Target, a mammalian glutathione transferase (possibly a single domain): MCLSFRIDMYTEGIIDLYELFMCVLVTPDKKDTRMALIKDRRQNYYFPVFEKVLKSHGQDYLAGNKLSRADIHLVELLYCVEEVDASLLAAFPLLQALKTKISNLPNVKTFL

Starting binder, a nanobody: EVQLVESGGGLVQAGGSLRLSCVASGITHKYSLRAWYRQPPGNERDWVATIFYGNTDYADSVKGRFTVSRDNAKNTLYLQMNSLEPEDTATYYCWDHFFDIWGQGTLVTVSS

In silico complex, binder last:
Amino acid sequence: MCLSFRIDMYTEGIIDLYELFMCVLVTPDKKDTRMALIKDRRQNYYFPVFEKVLKSHGQDYLAGNKLSRADIHLVELLYCVEEVDASLLAAFPLLQALKTKISNLPNVKTFL
Amino acid sequence: EVQLVESGGGLVQAGGSLRLSCVASGITHKYSLRAWYRQPPGNERDWVATIFYGNTDYADSVKGRFTVSRDNAKNTLYLQMNSLEPEDTATYYCWDHFFDIWGQGTLVTVSS
Repeated sequence: MCLSFRIDMYTEGIIDLYELFMCVLVTPDKKDTRMALIKDRRQNYYFPVFEKVLKSHGQDYLAGNKLSRADIHLVELLYCVEEVDASLLAAFPLLQALKTKISNLPNVKTFL
Repeated sequence: EVQLVESGGGLVQAGGSLRLSCVASGITHKYSLRAWYRQPPGNERDWVATIFYGNTDYADSVKGRFTVSRDNAKNTLYLQMNSLEPEDTATYYCWDHFFDIWGQGTLVTVSS
């Protein structure tokens, strides 16, 4: 799987999670069902997958040693999760390290 | 749907100041990376400034004169422009990275 395809796949998953969250805010009669789905996908699929990717190659970013738009998208989501409940990141120390690194804006203008 | 609307542009004498605003409406992301760009007449769009969670970065040509800031309570991005020069004449655009959307722009004309 080429690098560009992996970056696109990660980015789509992160945006889908965020859109599901925002959709719950506008359709309150389905709120509990959609919040349960969002929590399940985030905690049991996306965050463990991203944590495993970082652990498996041991490098700084989702795609390896190079910053990509997927890292920025992930950190944008991680700030939202942290605001809701910071303990939701407790099982994901590599995601927390990524959040800190990206927050300092390393080379982000290459993606602007 | 997210919309960005810039305002605050106008005609100003060299050495003067302006503050631009970019109001976000609709389903927004208060932790998205946001940026200002500008397009001088007859030229391509150039990056000006980036803000992500309170960390900022600037193009060399505007460092020390321009300040980007963000008020999440108002969903508003600001660009404070001081010590304006004729080469700052451009249409200024705000950009939201997460949704990949642009405002319509606001024209700044700096006369000598």

The site is largely helical. On the target, Tyr18, Met22 and Leu25 adjoin a stretch from Ile72 to Glu83 that mixes hydrophobic side chains with the acidic Glu76 and Glu83, and residues 102 to 112 complete the surface. Substitutions are always in the binder, numbered sequentially rather than by an antibody scheme. Each variant is compared with the parent sequence, the best design up to that point. All structures are computed, and every statement about binding is a prediction from a modeled interface rather than a measurement.

The first variant combines T28R in CDR1 with Y53T in CDR2, and the predicted effect is negative. Thr28 only grazes target Met22, and arginine finds no stable partner. Thr53 keeps the tyrosine's contact with target Tyr79 and adds a hydrogen bond to the Ser103 backbone, but binder Phe52 loses Tyr79, which may offset that gain.

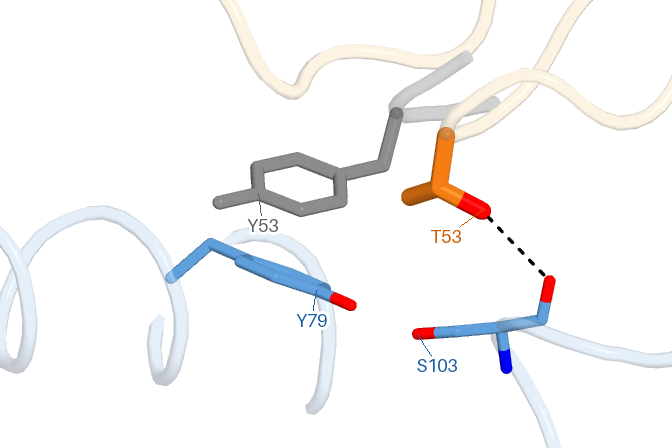
Y53T near target Tyr79 and Ser103, with the old side chain in gray, the new one in orange and target residues in blue. Dashes in these pictures mark polar contacts in a single prediction; some don't hold up in repeat predictions, and the text doesn't count them.

K30S in CDR1 with F98I in CDR3 has a negative predicted effect. Ile98 still lies against target Tyr18 and Glu76, as the phenylalanine does. Serine, short and uncharged, cannot reproduce the salt bridge from Lys30 to target Glu83, a plausible source of the loss.

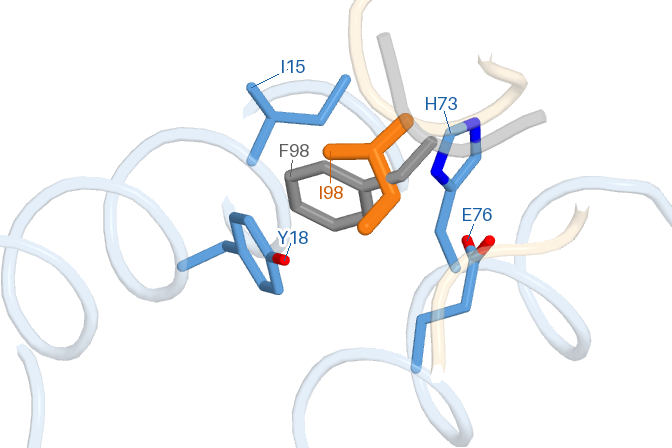
F98I with target Ile15, Tyr18, His73 and Glu76.

For I27W in CDR1 with F52W in CDR2, the predicted effect is strongly negative, and the binder cannot be placed reliably. In the parent sequence, Ile27 rests on target Met22, while Phe52 sits among Val75, Glu76, Tyr79, Ile102 and Leu105. Tryptophan may fit poorly at either position.

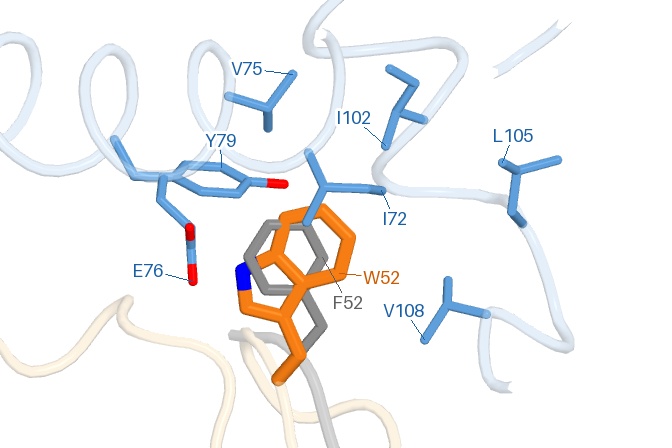
F52W among target Val75, Glu76, Tyr79, Ile102 and Leu105.

F52Y, Y53R and T56P, all in CDR2, give a strongly negative predicted effect, with no dependable model of the complex. Tyr52 brings a hydroxyl to a mostly nonpolar patch, Arg53 replaces a ring lying on target Tyr79, and proline restricts the backbone where Thr56 brushes target Leu105. Any of these could contribute.

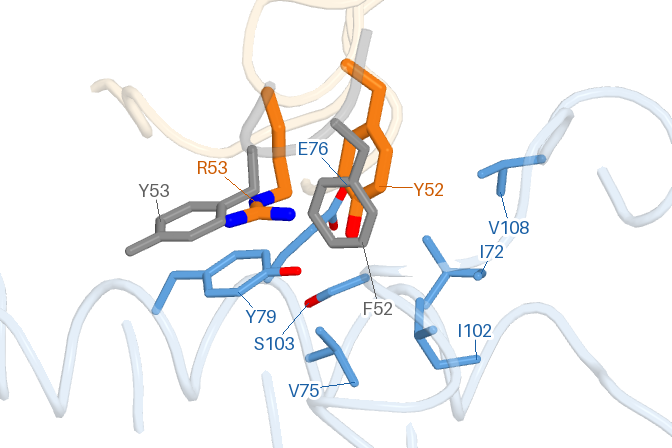
F52Y and Y53R near target Val75, Tyr79, Ile102 and Ser103.

With T28G and Y31S in CDR1, the predicted effect is negative. Gly28 gives up a marginal contact with target Met22. Tyr31 covers target Tyr79, Cys80 and Glu83 and hydrogen bonds to the last, whereas serine keeps only Tyr79 and bonds to the Glu76 backbone. The new bond may not compensate for the lost nonpolar surface.

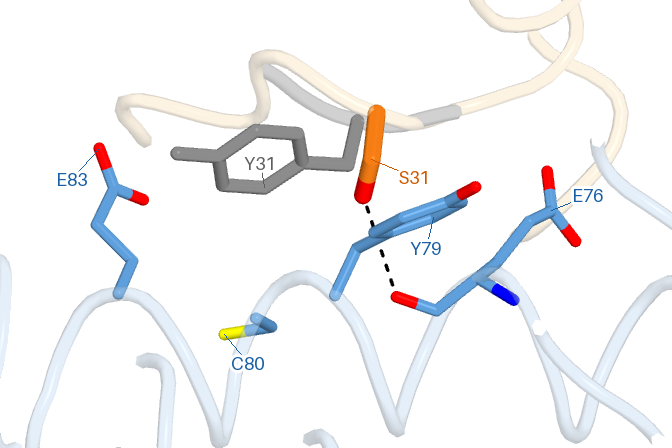
Y31S with target Glu76, Tyr79, Cys80 and Glu83.

Pairing H29V in CDR1 with F98R yields a negative predicted effect. His29 touches target Tyr18 and hydrogen bonds to the Glu76 backbone, while valine holds no lasting contact. Arg98 retains Tyr18 but loses Glu76 despite their opposite charges, so both positions let go of that glutamate.

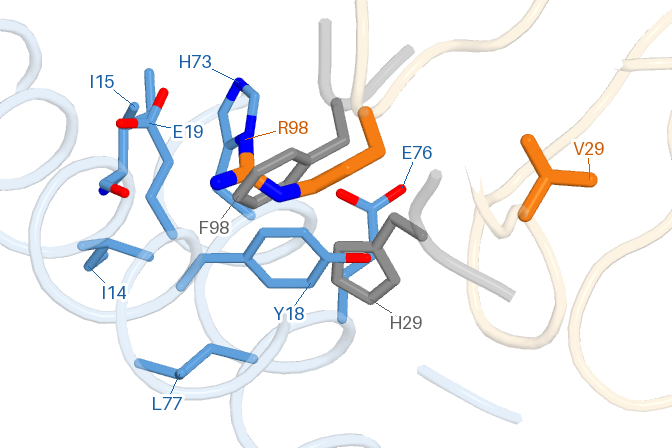
F98R and H29V near target Tyr18, Glu19, His73 and Glu76.

K30E and S32R in CDR1, together with N55I in CDR2, have a large negative predicted effect and leave the binding orientation uncertain. Glu30 would face target Glu83 with a like charge, and Arg32 adds bulk where serine just reaches Glu76. Isoleucine lacks the amide with which Asn55 bonds to the target Ser103 backbone.

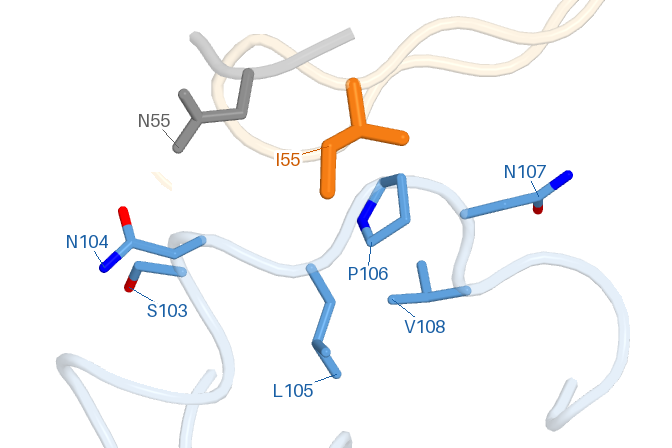
N55I beside target Ser103, Asn104, Leu105 and Pro106.

The predicted effect of Y31H with F99M in CDR3 is strongly negative, and no reliable complex emerges. Histidine offers target Tyr79 and Cys80 a smaller, more polar ring than tyrosine. Phe99 hardly meets target Tyr18 in the parent sequence, so its contacts say little about the methionine.

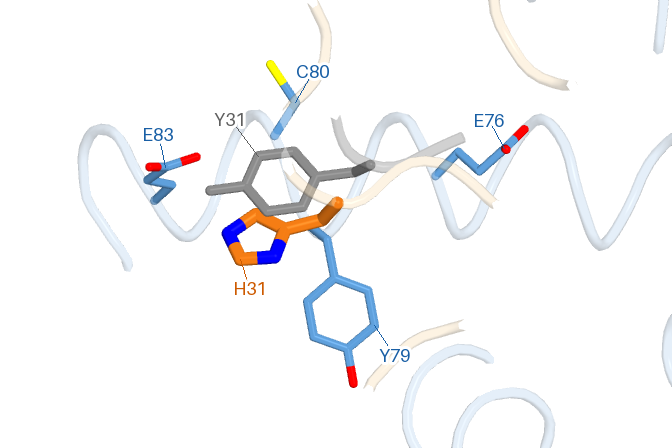
Y31H with target Tyr79, Cys80 and Glu83.

Y31L, T50N in CDR2 and H97K in CDR3 together produce a large negative predicted effect, without a trustworthy placement. Leu31 cannot hydrogen bond to target Glu83, and Thr50 has only slight contact with Leu105 and Leu112 to lose. His97 lies against target Ile72 and His73 while bonding to Glu76, an arrangement flexible lysine may not reproduce.

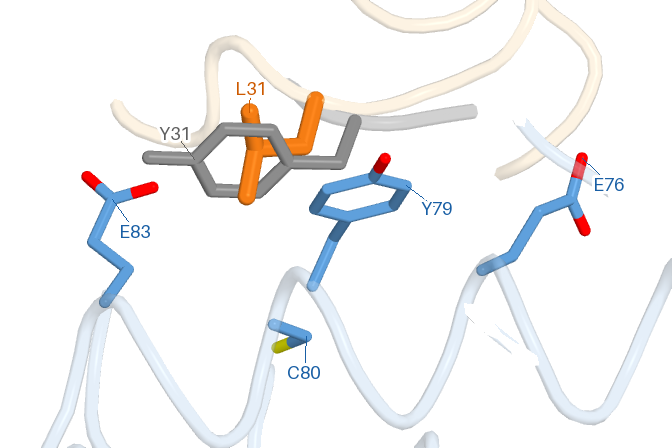
Y31L near target Glu76, Tyr79, Cys80 and Glu83.

For H29Y with F52V, the predicted effect is strongly negative, and the model does not settle on a bound position. Tyrosine is larger than the histidine beside target Tyr18 and Glu76. Valine remains hydrophobic but is probably too short to span target Val75, Tyr79 and Ile102 as Phe52 does.

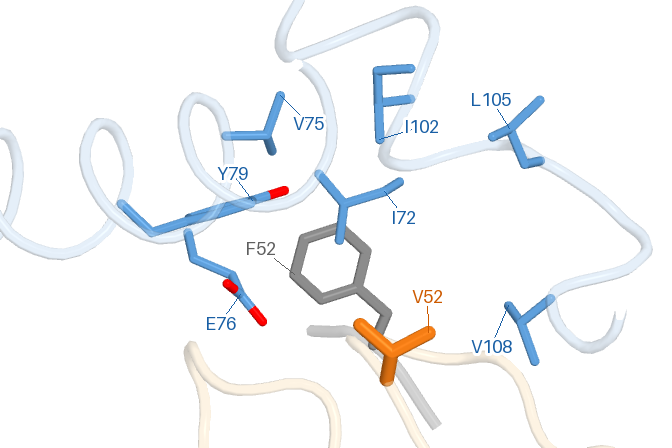
F52V among target Val75, Tyr79, Ile102 and Leu105.

Y31V with F98G has a positive predicted effect. Val31 gives up the hydrogen bond to target Glu83, keeps Tyr79 and Cys80, and reaches Leu25, a nonpolar setting that suits it. Gly98 exchanges ring contacts with target Tyr18 and Glu76 for a backbone hydrogen bond to Glu76. Binder Ser32 now bonds to Tyr18, although binder Asp96 comes unfavorably close to Glu76. The smaller residues may let the loops reseat, but their contributions cannot be separated. Both enter the parent sequence.

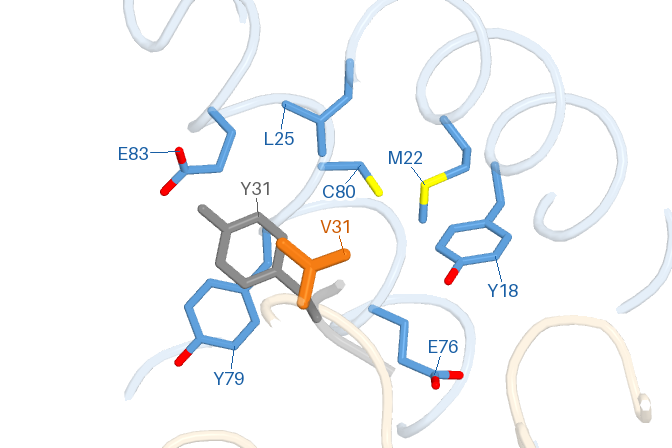
Y31V with target Leu25, Tyr79, Cys80 and Glu83.

T28V and F99Y give a strongly negative predicted effect. Val28, like the threonine, only skims target Met22. Phe99 now lies on target Tyr18, Glu19 and Met22, and tyrosine loses Glu19. Elsewhere, binder Ile27 shifts from Met22 to Val26 and the Lys30 salt bridge to Glu83 breaks, which may matter more than the local changes.

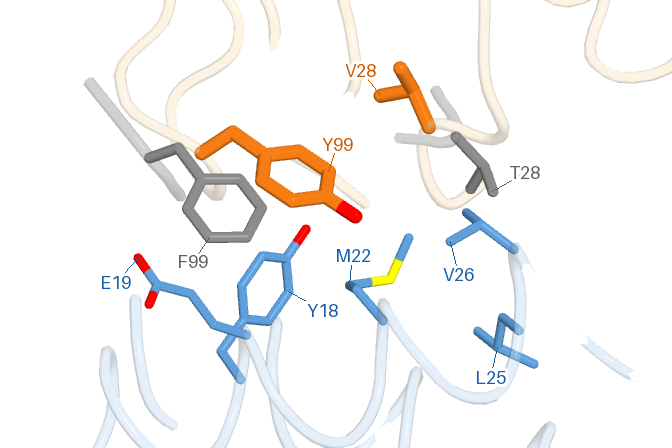
F99Y and T28V near target Tyr18, Glu19, Met22, Leu25 and Val26.

Combining V31Y, H97M and F99Y has a large negative predicted effect, with no credible bound arrangement. Tyr31 returns bulk to the spot where valine meets target Leu25, Tyr79 and Cys80, and Tyr99 adds a hydroxyl near Glu19 and Met22. Methionine cannot supply the hydrogen bond from His97 to target Glu76.

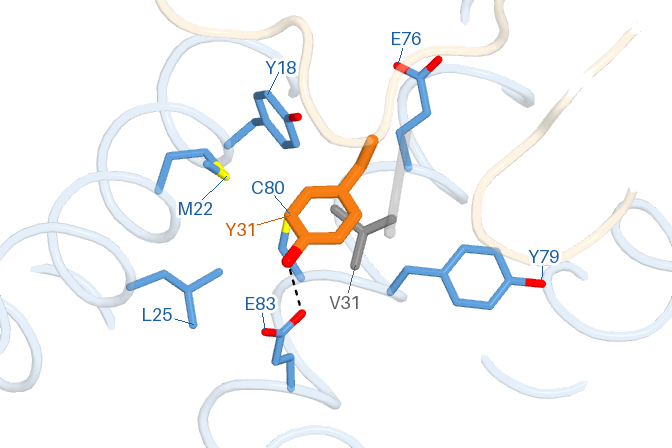
V31Y with target Leu25, Tyr79, Cys80 and Glu83.

The predicted effect of S32Q with F52G is strongly negative, and the binder's position is unresolved. Glutamine may be too long to preserve the serine's hydrogen bond to target Tyr18. Glycine removes the ring that, in this parent sequence, covers target Val75 and Glu76.

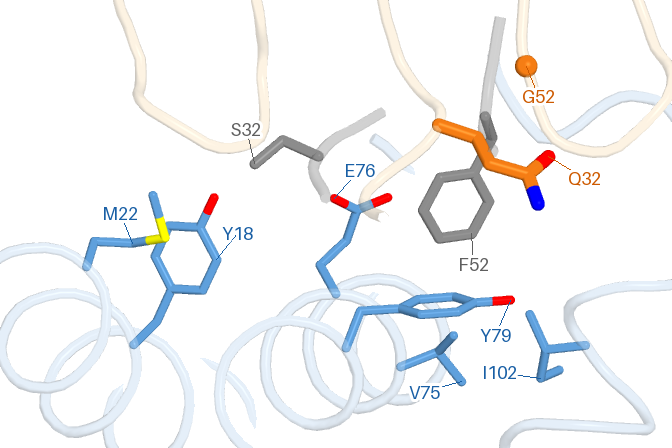
F52G and S32Q near target Tyr18, Val75 and Glu76.

T28V, S32T and F52I have a strongly negative predicted effect and yield no reliable complex. All three introduce or retain branching next to the backbone. Position 28 is barely engaged, but the extra methyl of Thr32 could disturb the bond to target Tyr18, and Ile52 lacks a flat face to lay against Val75 and Glu76.

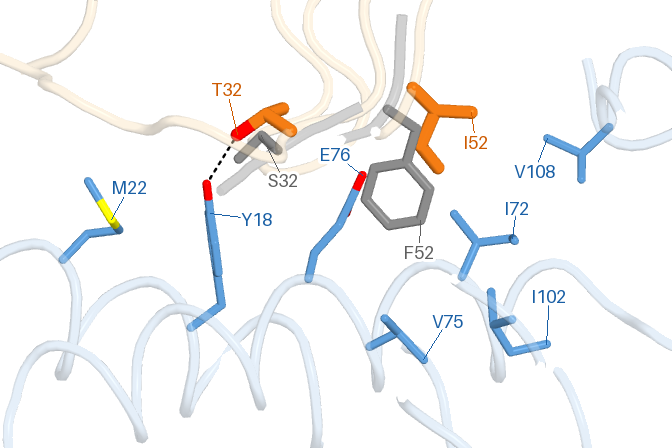
F52I and S32T with target Tyr18, Ile72, Val75 and Glu76.

With V31E and Y53E, the predicted effect is strongly negative. Glu31 keeps target Tyr79 but loses Leu25 and Cys80. Glu53 stays on Tyr79, adding a hydrogen bond to it and a contact with Ser103, yet binder Lys30 loses its salt bridge. Added negative charge probably suits a surface bearing Glu76 and Glu83 poorly.

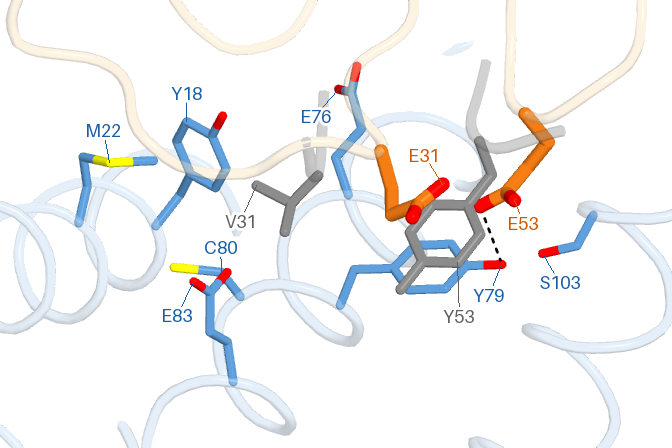
V31E and Y53E near target Glu76, Tyr79, Glu83 and Ser103.

L33I in CDR1, N55Y and W95Y in CDR3 carry a large negative predicted effect, and the interface cannot be modeled with confidence. Leu33 and Trp95 both lie against target Leu112, so both its partners change shape at once. Isoleucine might also disturb the backbone bond from position 33 to target Glu76, while Tyr55 replaces the amide that bonds to Ser103.

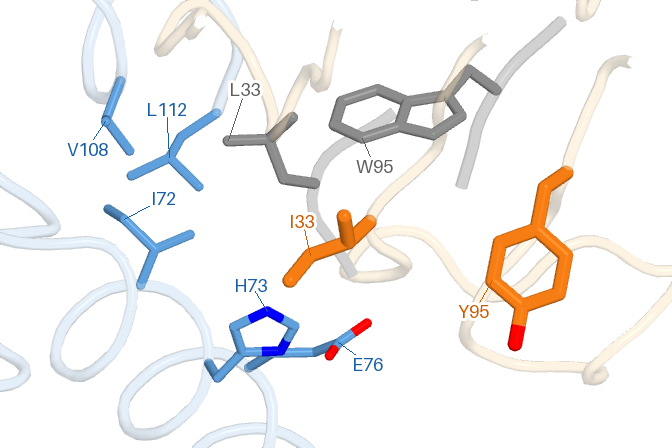
L33I and W95Y with target Ile72, Glu76, Val108 and Leu112.

For T28V with Y53H, the predicted effect is positive. Val28 makes firm nonpolar contact with target Met22 and Leu25, which threonine only brushes, and His53 keeps a ring on Tyr79. Binder Ser32 trades its bond to Tyr18 for contact with Glu76, and Asp96 no longer crowds that glutamate. Since T28V also appears in variants with negative predicted effects, its value seems to depend on context. Both substitutions are carried forward.

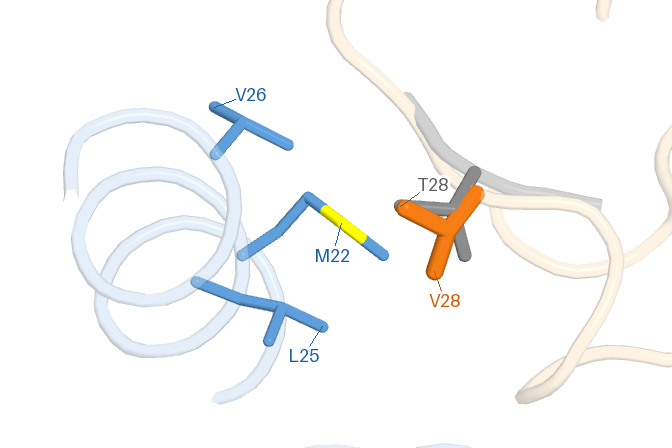
T28V beside target Met22, Leu25 and Val26.

V28Q, L33Y and N55R together have a positive predicted effect. Gln28 keeps target Leu25 but releases Met22. Tyr33 preserves the leucine's backbone bond to target Glu76 and its contacts with Val108 and Leu112, while the larger ring also covers Ile72 and Glu76. Arg55 loses the bond to target Ser103, keeps one to the Leu105 backbone, and extends along Asn104, Leu105 and Pro106. The broader coverage plausibly explains the gain, though no substitution is tested alone. All three are retained.

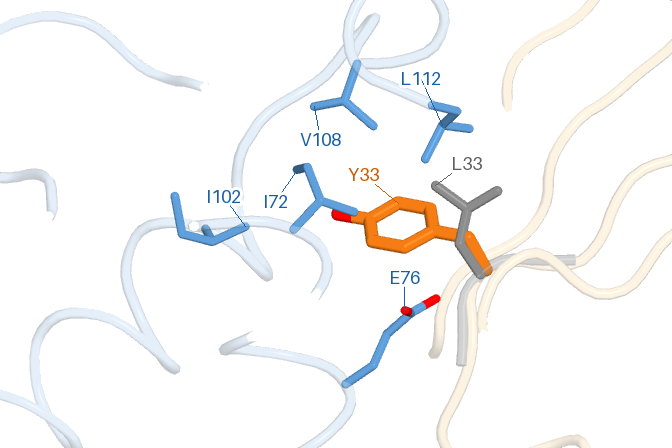
L33Y among target Ile72, Glu76, Val108 and Leu112.

This last variant is the best overall, with a confidently modeled interface and predicted binding far better than that of the starting design. It carries T28Q, Y31V, L33Y, Y53H, N55R and F98G.

Final binder: EVQLVESGGGLVQAGGSLRLSCVASGIQHKVSYRAWYRQPPGNERDWVATIFHGRTDYADSVKGRFTVSRDNAKNTLYLQMNSLEPEDTATYYCWDHGFDIWGQGTLVTVSS

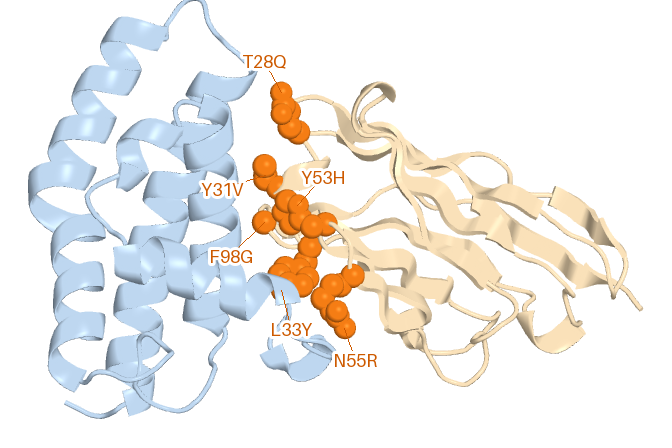
The final complex, with the target in pale blue, the binder in pale orange and side chains that differ from the start as orange spheres.

The predictions favor a binder that surrounds target Glu76 with hydrogen bond donors, here the His97 side chain and the Tyr33 backbone, and pairs Glu83 with a positive charge such as Lys30. Around these, they favor rings: Tyr33 over target Ile72, Val108 and Leu112, Trp95 on Leu112, Phe52 on Val75 and Tyr79, His53 on Tyr79, and Phe99 on Tyr18, Glu19 and Met22. Compact valine at binder position 31 suits target Tyr79 and Cys80 when paired with glycine at 98. At the edges, Ile27 and Gln28 meet target Met22 and Leu25, and the long Arg55 follows Asn104 to Pro106.

The predictions disfavor acidic residues at binder positions 30 and 31, loss of the Lys30 salt bridge, and replacement of Phe52 or His97, whose variants all lack a reliable complex. Because substitutions always come in groups, these preferences are inferences from combinations rather than effects of single residues.